Fitting an antibody to a putative pterin-4-alpha-carbinolamine dehydratase

A surface that mixes charged side chains with nonpolar patches poses a double problem: a binder must cover the patches without burying charges that have no partner. The target here, a putative bacterial pterin-4-alpha-carbinolamine dehydratase, presented such a surface across its helices and loops. All structures and binding outcomes below came from computation, with no experiment behind them.

Target sequence: MAERDPLTAAEVRENLAHWEGWSGDTSRISKTYQLDYYTSIEVINEVAEVAQRLQHHPDIDIRWERLHFSMTTYTAGGVVTPLDFKLVAEIERIAAAHGATTAA

Starting antibody Fv: VH: QVQLVQSGAEVKKPGASVKVSCKASGYTFTTFAIHWVRQAPGQGLEWMGYIITKSGDAKYAQNFQDRVTMTRDTSISTAYMELSRLRSDDTAVYYCARDYFPYPESGMAYWGQGTTVTVSS VL: DIVMSQSPSSLSASVGDRVTITCKSSQSLFYRLIGEDLLAWYQQKPGKSPKLLIYWASELESGVPDRFSGSGSGTDFTLTISSLQPEDFATYYCQQYYDGSTFGQGTKLEIK

Predicted starting complex, target first:
């Protein structure tokens, strides 16, 4: 299960550099998007479908027009793994399709 | 709905150049790279390169590096591919395609309709 | 460049058949930072643009029927159609996107 092998600090840093607005460390990564409340609900539903297919779910927090995603791999001991970045890629694709921007 | 609409068919002579355009709509143009792929009659798909629409930086397939130039105009959400020193074996349909993920070198989910370029003496 | 070898070059099958198409790369396509093989499968019908079926070797694109599946890792990959339908008549391509991009030569699937 290579996708659940913990990433090193250098690998997490390298991976985060590819994804605008994502930050964190070897324990957890996160990003907040800016988008309309009802559009955020659509994004959440699409992300949930992908998360269920991947069997890996982000923490999701919505506060009006701010949509926050946070993740770690609990089954690897609460550390960031390739599976977390696989989910980042899918979230970024879905968010882009709905016109989301990085929140300040 | 993501759309990529390409310029019309071209007939060229050997030694000339061709410039194909690809106008994007339905998404933020600078978020995704644009690839160019060609297909000669009865042949398979051949990747030519991509352009990072935000920066304008391009990566070219080795076989095209000395003849291809990829550019874009972000003000009109349009990517361009120019192939110079044309020869008859450049006769093909030329496609633009957008990346699946918002970073380069991913699968290509959205394709233009193709532009037929015929090179004949 | 990474070379992609696809087989067979053509294949005839009947509606309802299970069909497999294989693709082999000259080097591993596994990308550790994502934990996935950077390989895609496309379907192309005559006169049409290619359609993405599968990304990351095994992930099905939205709207693609579940009779399509991808498998394999490293250098050896397989596209499977579990029960062939008349609309599956097409040419299929694998693509590596580990370093630049390279397509396989294609497999033309014809219905008997």
């Amino acid at each position: 299960m290579a996708e659940r092998d913990p990433l090193t600090a250098a690998e997490v840093r390298e991976n985060l550099a590819h994804w605008e607005g994502w930050s964190g460390d070897t324990s957890r990564i996160s990003k907040t998007y800016q988008l309309d409340y009802y559009t955020s609900i659509e994004v959440i539903n699409e992300v949930a479908e992908v998360a269920q297919r991947l069997q890996h779910h982000p923490d999701i927090d919505i506060r009006w027009e701010r949509l926050h995603f946070s993740m770690t791999t609990y089954t690897a001991g609460g550390v960031v793994t390739p599976l977390d970045f696989k989910l980042v890629a899918e979230i970024e694709r879905i968010a882009a399709a709905h016109g989301a921007t990085t929140a300040a | 709905q993501v759309q990529l609409v390409q310029s019309g068919a071209e007939v060229k002579k050997p030694g000339a150049s061709v410039k194909v355009s690809c106008k994007a709509s339905g998404y933020t143009f600078t978020t995704f790279a644009i690839h160019w792929v060609r297909q000669a009659p009865g042949q398979g798909l051949e990747w030519m390169g991509y352009i990072i629409t935000k920066s304008g930086d391009a990566k070219y397939a080795q076989n095209f590096q000395d003849r291809v130039t990829m550019t874009r105009d972000t003000s009109i959400s349009t990517a361009y591919m120019e192939l110079s020193r044309l020869r008859s074996d450049d006769t093909a349909v030329y496609y633009c395609a957008r990346d699946y993920f918002p970073y380069p070198e991913s699968g290509m989910a959205y394709w233009g309709q193709g532009t037929t370029v015929t090179v004949s003496s | 460049d990474i070379v992609m070898s696809q087989s067979p070059s053509s294949l005839s099958a009947s509606v309802g058949d299970r069909v497999t198409i294989t693709c082999k790369s000259s080097q591993s396509l596994f990308y550790r930072l994502i934990g996935e093989d950077l390989l895609a499968w496309y379907q192309q019908k005559p006169g049409k643009s290619p359609k993405l079926l599968i990304y990351w070797a095994s992930e099905l694109e939205s709207g693609v029927p579940d009779r399509f599946s991808g498998s394999g890792s490293g250098t050896d990959f397989t596209l499977t159609i579990s029960s062939l339908q008349p609309e599956d008549f097409a040419t299929y391509y694998c693509q590596q996107y580990y370093d630049g991009s390279t397509f396989g030569q294609g497999t033309k699937l014809e219905i008997k």

Numbering runs sequentially along each chain. Antibody residues are marked HC (heavy chain) or LC (light chain), and unmarked residues belong to the target. Each variant was made from the running best and compared with it.

The first change was LC L33S in CDR-L1, where leucine lay against Glu11, Glu14 and Asn15 and made a backbone hydrogen bond to Asn15. Predicted binding was reduced. Serine kept the hydrogen bond but lost the packing, suggesting that the side chain's cover of this helix mattered.

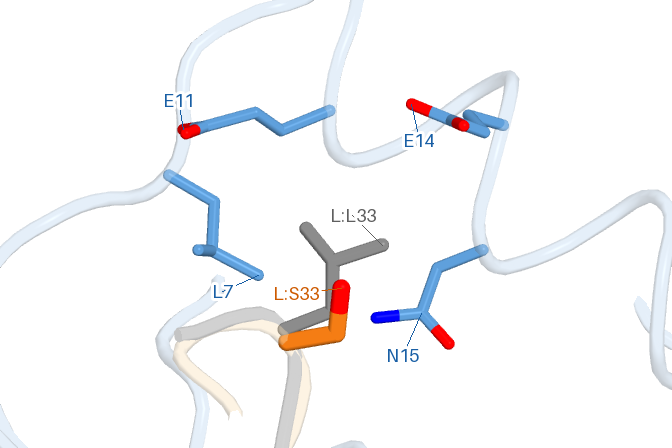
LC L33S, with the old side chain in gray, the new one in orange, and target Leu7, Glu11, Glu14 and Asn15 in blue. Each close-up shows one of several predicted models, with close polar atoms joined by dashes; only those that persist from model to model count as bonds in the text.

In the same loop, LC G35A replaced a glycine that only grazed Glu3 and Pro82. This variant scored above the start and became the running best. Alanine packed against Ala2, Glu3 and Pro82, its methyl group probably filling a small gap.

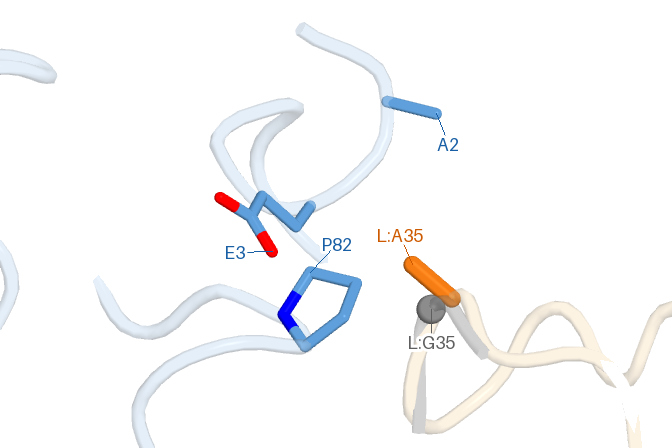
LC G35A beside Ala2, Glu3 and Pro82.

LC D37N altered a CDR-L1 aspartate with no lasting target contact. Predicted binding was essentially unchanged, and aspartate stayed. Asparagine did not engage the target either, so the charge seemed to matter little.

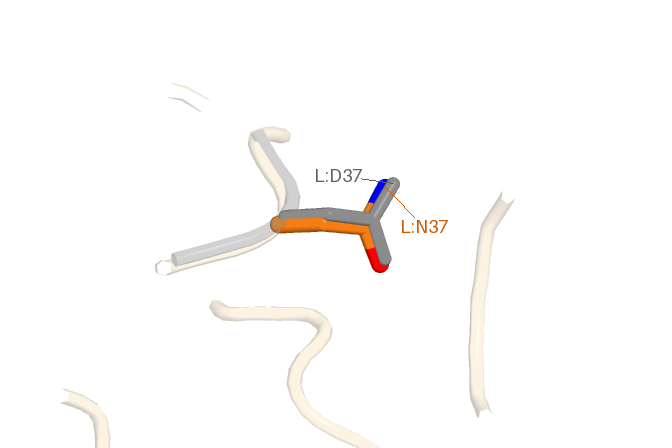
LC D37N, with no target residue near enough to be drawn.

In CDR-H1, HC F32Y added a hydroxyl to a ring resting on Ala96. The variant scored about level with the running best and was set aside. Tyrosine made the same contact, with no evident partner for its hydroxyl.

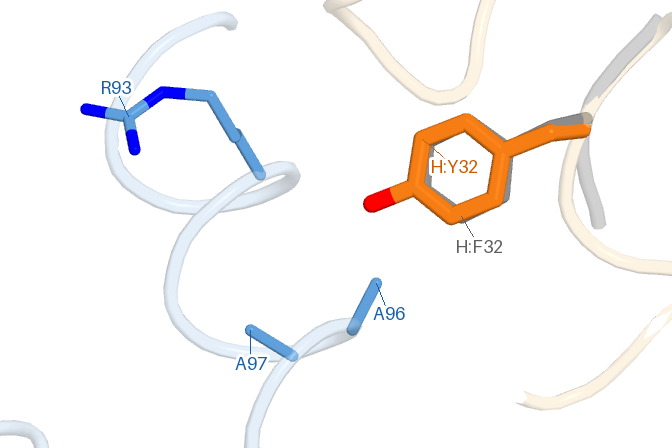
HC F32Y near Arg93, Ala96 and Ala97.

LC L33P replaced the leucine that covered Glu11, Glu14 and Asn15. Predicted binding was greatly reduced. Proline merely brushed Leu7, Asn15, Pro82 and Phe85, and the backbone hydrogen bond to Asn15 disappeared. Proline lacks an amide hydrogen and restricts the backbone, and losing both bond and packing may explain why it cost more than serine.

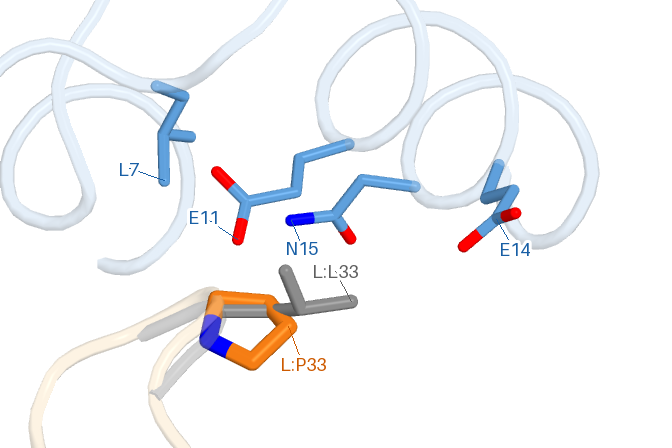
LC L33P with Leu7, Glu11, Glu14 and Asn15.

LC Y55N changed a framework tyrosine that hydrogen-bonded to Arg53 and Glu90 and leaned on Glu90. It scored below the running best. Asparagine, probably too short to reach those partners, held no steady contact, and a new salt bridge between HC Lys54 and Glu20 did not make up the difference.

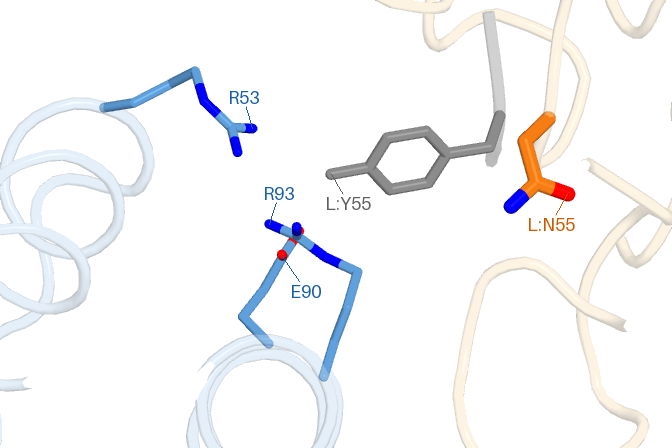
LC Y55N alongside Arg53, Glu90 and Arg93.

LC A35F put an aromatic ring where alanine met Ala2, Glu3 and Pro82. The result was reduced predicted binding. Phenylalanine touched the same residues, so its bulk gained no partner and may have crowded the space.

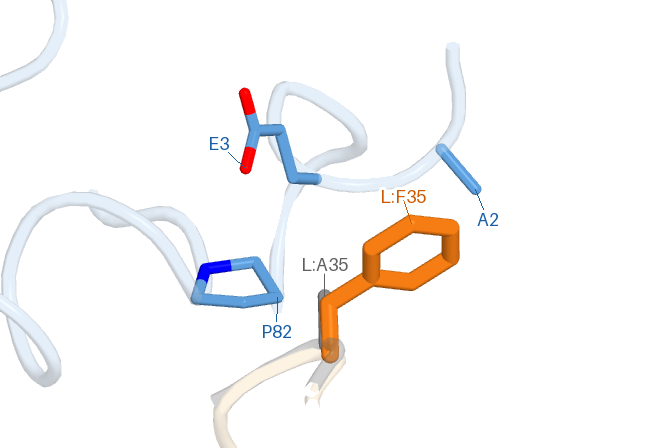
LC A35F next to Ala2, Glu3 and Pro82.

LC A35L placed a branched side chain at that alanine's site against Ala2, Glu3 and Pro82. This variant scored far below the running best, and the complex could not be modelled with confidence. Crowding was again plausible, but there were no reliable contacts to explain why leucine fared worse than phenylalanine.

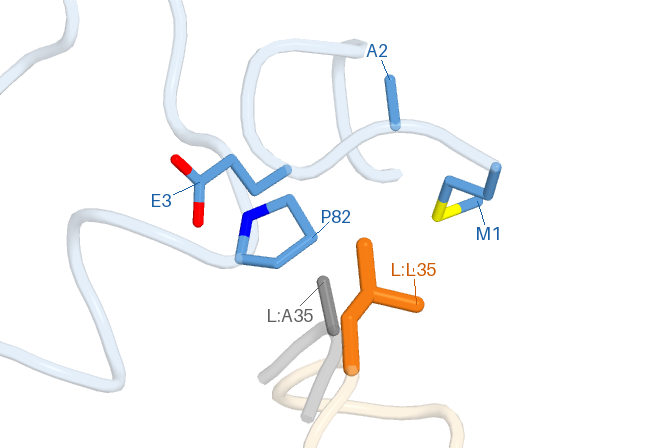
LC A35L with Met1, Ala2, Glu3 and Pro82.

In CDR-H3, HC F101T exchanged a ring that lay across Ala89, Glu90 and Arg93. Predicted binding was reduced. Threonine retained Ala89 and Arg93 but lost Glu90, presumably because it spanned less of the helix. Elsewhere, HC Lys54 paired with Glu20 and LC Ile34 reached Lys86, without offsetting the loss.

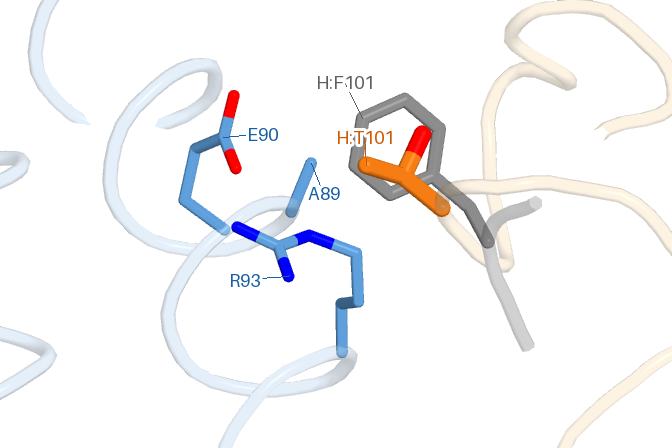
HC F101T beside Ala89, Glu90 and Arg93.

HC P102I changed the neighboring proline, which sat against Trp19, Glu92 and Arg93. The variant scored below the running best. Isoleucine kept Trp19 and Glu92 but let go of Arg93, hinting that proline's compact ring or its hold on the loop's shape suited this spot.

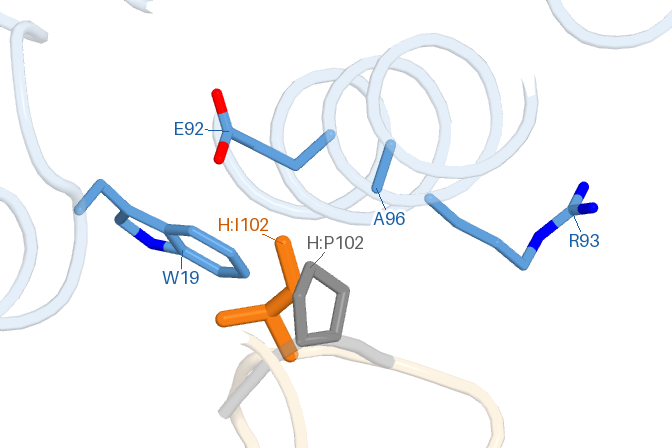
HC P102I among Trp19, Glu92, Arg93 and Ala96.

HC P102D put a carboxylate in place of the same proline, beside Trp19, Glu92 and Arg93. A large reduction in predicted binding followed. Aspartate lost that packing and lay close to Glu92, where like charges probably repelled. HC Lys54 gained a salt bridge to Glu20, but LC Tyr55 lost its hydrogen bond to Glu90 and LC Trp56 its packing against Ala89.

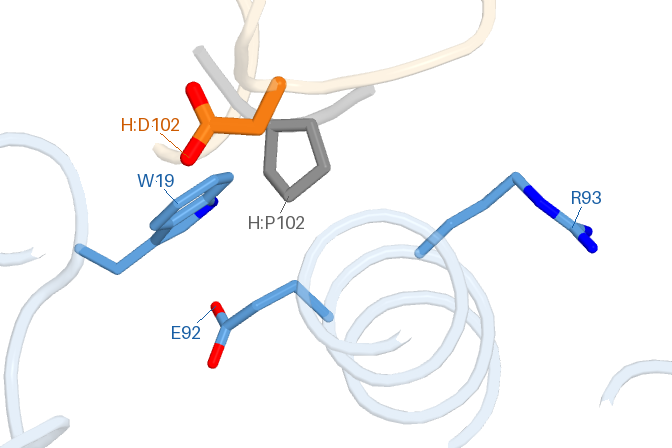
HC P102D near Trp19, Glu92 and Arg93.

Further along CDR-H3, HC Y103M replaced a tyrosine that rested on Trp19. Predicted binding was about the same, so tyrosine remained. Methionine contacted both His18 and Trp19, suggesting that a flexible nonpolar chain could stand in for the ring.

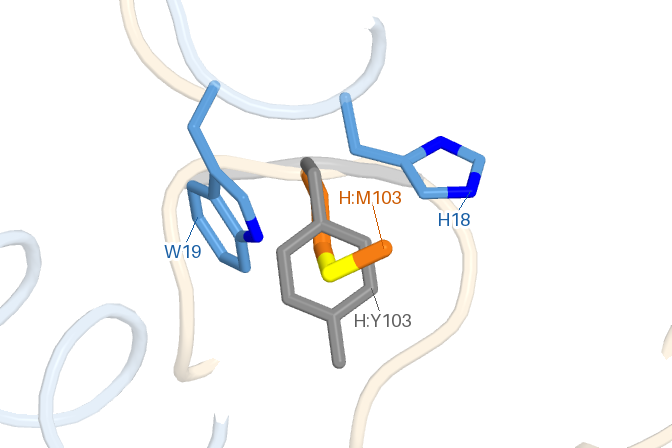
HC Y103M with His18 and Trp19.

Back in CDR-L1, LC I34L swapped an isoleucine touching Phe85 for its isomer. Predicted binding was improved, and the change joined LC G35A in the running best. Leucine packed against both Phe85 and Lys86, perhaps because branching farther from the backbone fitted it to the lysine's hydrocarbon stem.

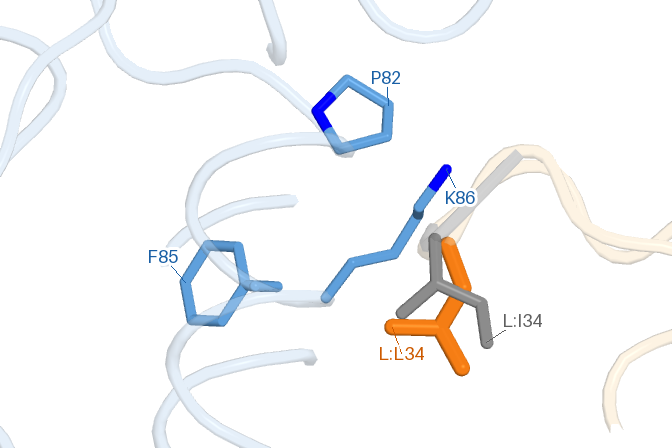
LC I34L beside Pro82, Phe85 and Lys86.

LC A35G then restored glycine where alanine contacted Ala2, Glu3 and Pro82. It scored below the running best. Glycine only skimmed Glu3 and Pro82, although LC Phe30 picked up Ala2. The methyl group thus appeared to help in this background too.

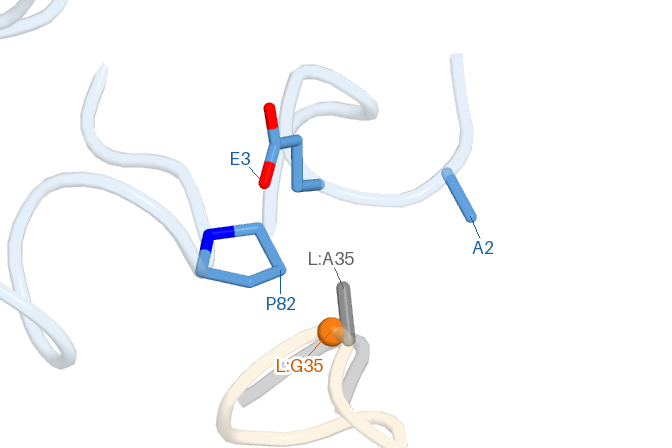
LC A35G near Ala2, Glu3 and Pro82.

HC P102W introduced an indole at the CDR-H3 proline, which now touched Trp19 and Glu92. Predicted binding was sharply reduced. Tryptophan lay against Trp19 and hydrogen-bonded to the His18 backbone, and HC Tyr103 also bonded to His18. However, the Glu92 contact vanished, as did the packing of LC Tyr55 against Glu90, so the large ring may have shifted the wider interface.

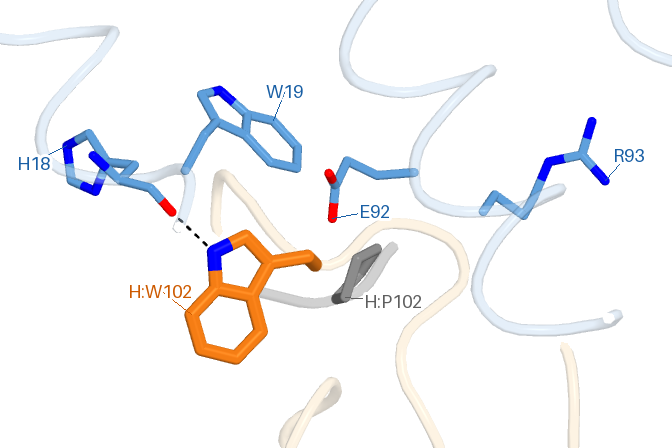
HC P102W among His18, Trp19, Glu92 and Arg93.

LC L33P was tried again, now beside LC Leu34, replacing the leucine on Glu11, Glu14 and Asn15. The variant scored far below the running best. As before, proline made only glancing contact with Leu7, Asn15, Pro82 and Phe85, and the missing packing and backbone hydrogen bond were the likely cause.

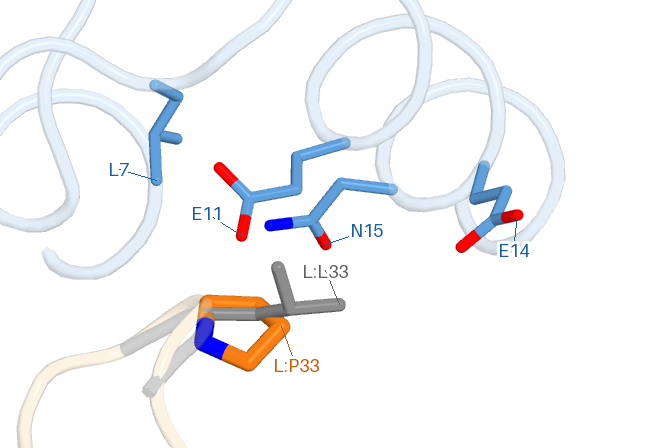
LC L33P alongside Leu7, Glu11, Glu14 and Asn15.

LC R32S changed a CDR-L1 arginine that formed a salt bridge with Glu11 and a hydrogen bond to the Pro6 backbone. This reduced predicted binding. Serine just brushed Pro82, apparently lacking the length and charge to keep either interaction.

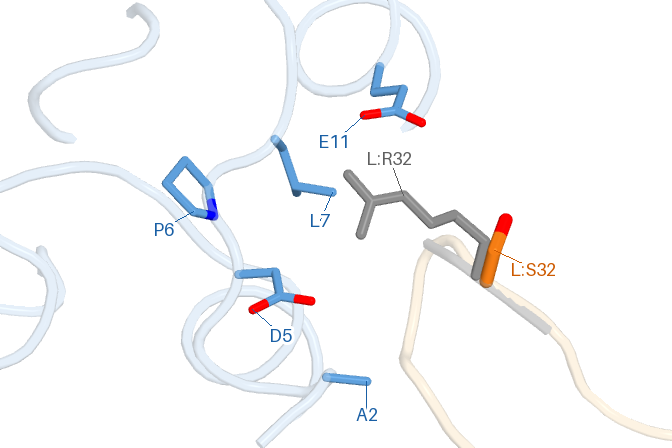
LC R32S with Ala2, Asp5, Pro6, Leu7 and Glu11.

HC P104I replaced a CDR-H3 proline that had no persistent contact with the target. The variant scored above the running best and took its place. Isoleucine packed against His18 and Trp19, while HC Tyr103 gained packing and a hydrogen bond with Glu20, and HC Pro102 left Trp19. Both the added nonpolar surface and a resettling of the loop may have contributed.

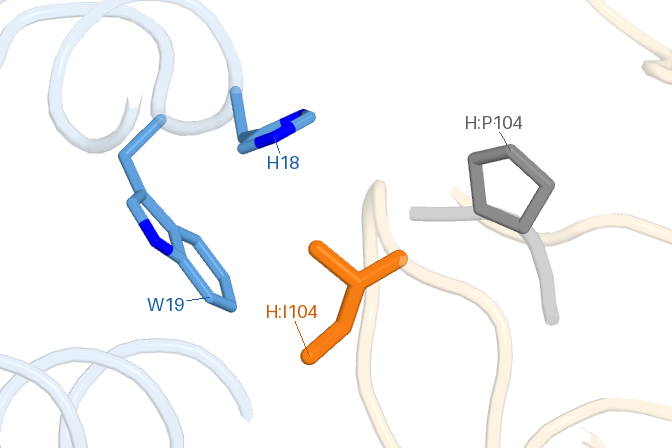
HC P104I next to His18 and Trp19.

The overall best design carried LC G35A, LC I34L and HC P104I. Its predicted binding was greatly improved over the start, and its interface was modelled with confidence.

Final sequence: VH: QVQLVQSGAEVKKPGASVKVSCKASGYTFTTFAIHWVRQAPGQGLEWMGYIITKSGDAKYAQNFQDRVTMTRDTSISTAYMELSRLRSDDTAVYYCARDYFPYIESGMAYWGQGTTVTVSS VL: DIVMSQSPSSLSASVGDRVTITCKSSQSLFYRLLAEDLLAWYQQKPGKSPKLLIYWASELESGVPDRFSGSGSGTDFTLTISSLQPEDFATYYCQQYYDGSTFGQGTKLEIK

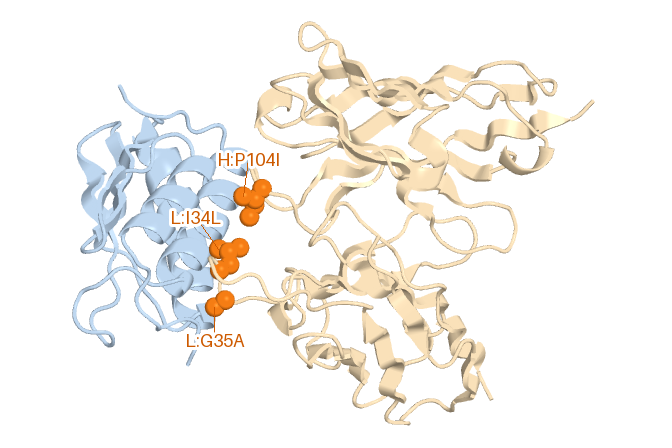
The whole final complex, with the target in pale blue, the antibody in pale orange and the changed side chains as orange spheres.

For this target, the predictions favored closely fitted nonpolar side chains flanked by polar partners with enough reach. In CDR-L1, that meant arginine at LC 32 for Glu11 and Pro6, leucine at LC 33 with its backbone bond to Asn15, leucine at LC 34 against Phe85 and Lys86, and a small alanine at LC 35. Along the helix bearing Glu90 and Arg93, they favored the rings of LC Tyr55 and HC Phe101 and the compact HC Pro102, while isoleucine at HC 104 covered His18 and Trp19. HC Tyr100, LC Glu36, LC Trp56 and LC Glu59 also contacted the target but were never varied, and HC 32, HC 103 and LC 37 each tolerated the one alternative tried. The predictions argued against proline at LC 33, glycine or bulk at LC 35, short polar replacements for the long contacting side chains, and any tested substitute for HC Pro102, especially a large ring or a negative charge beside Glu92.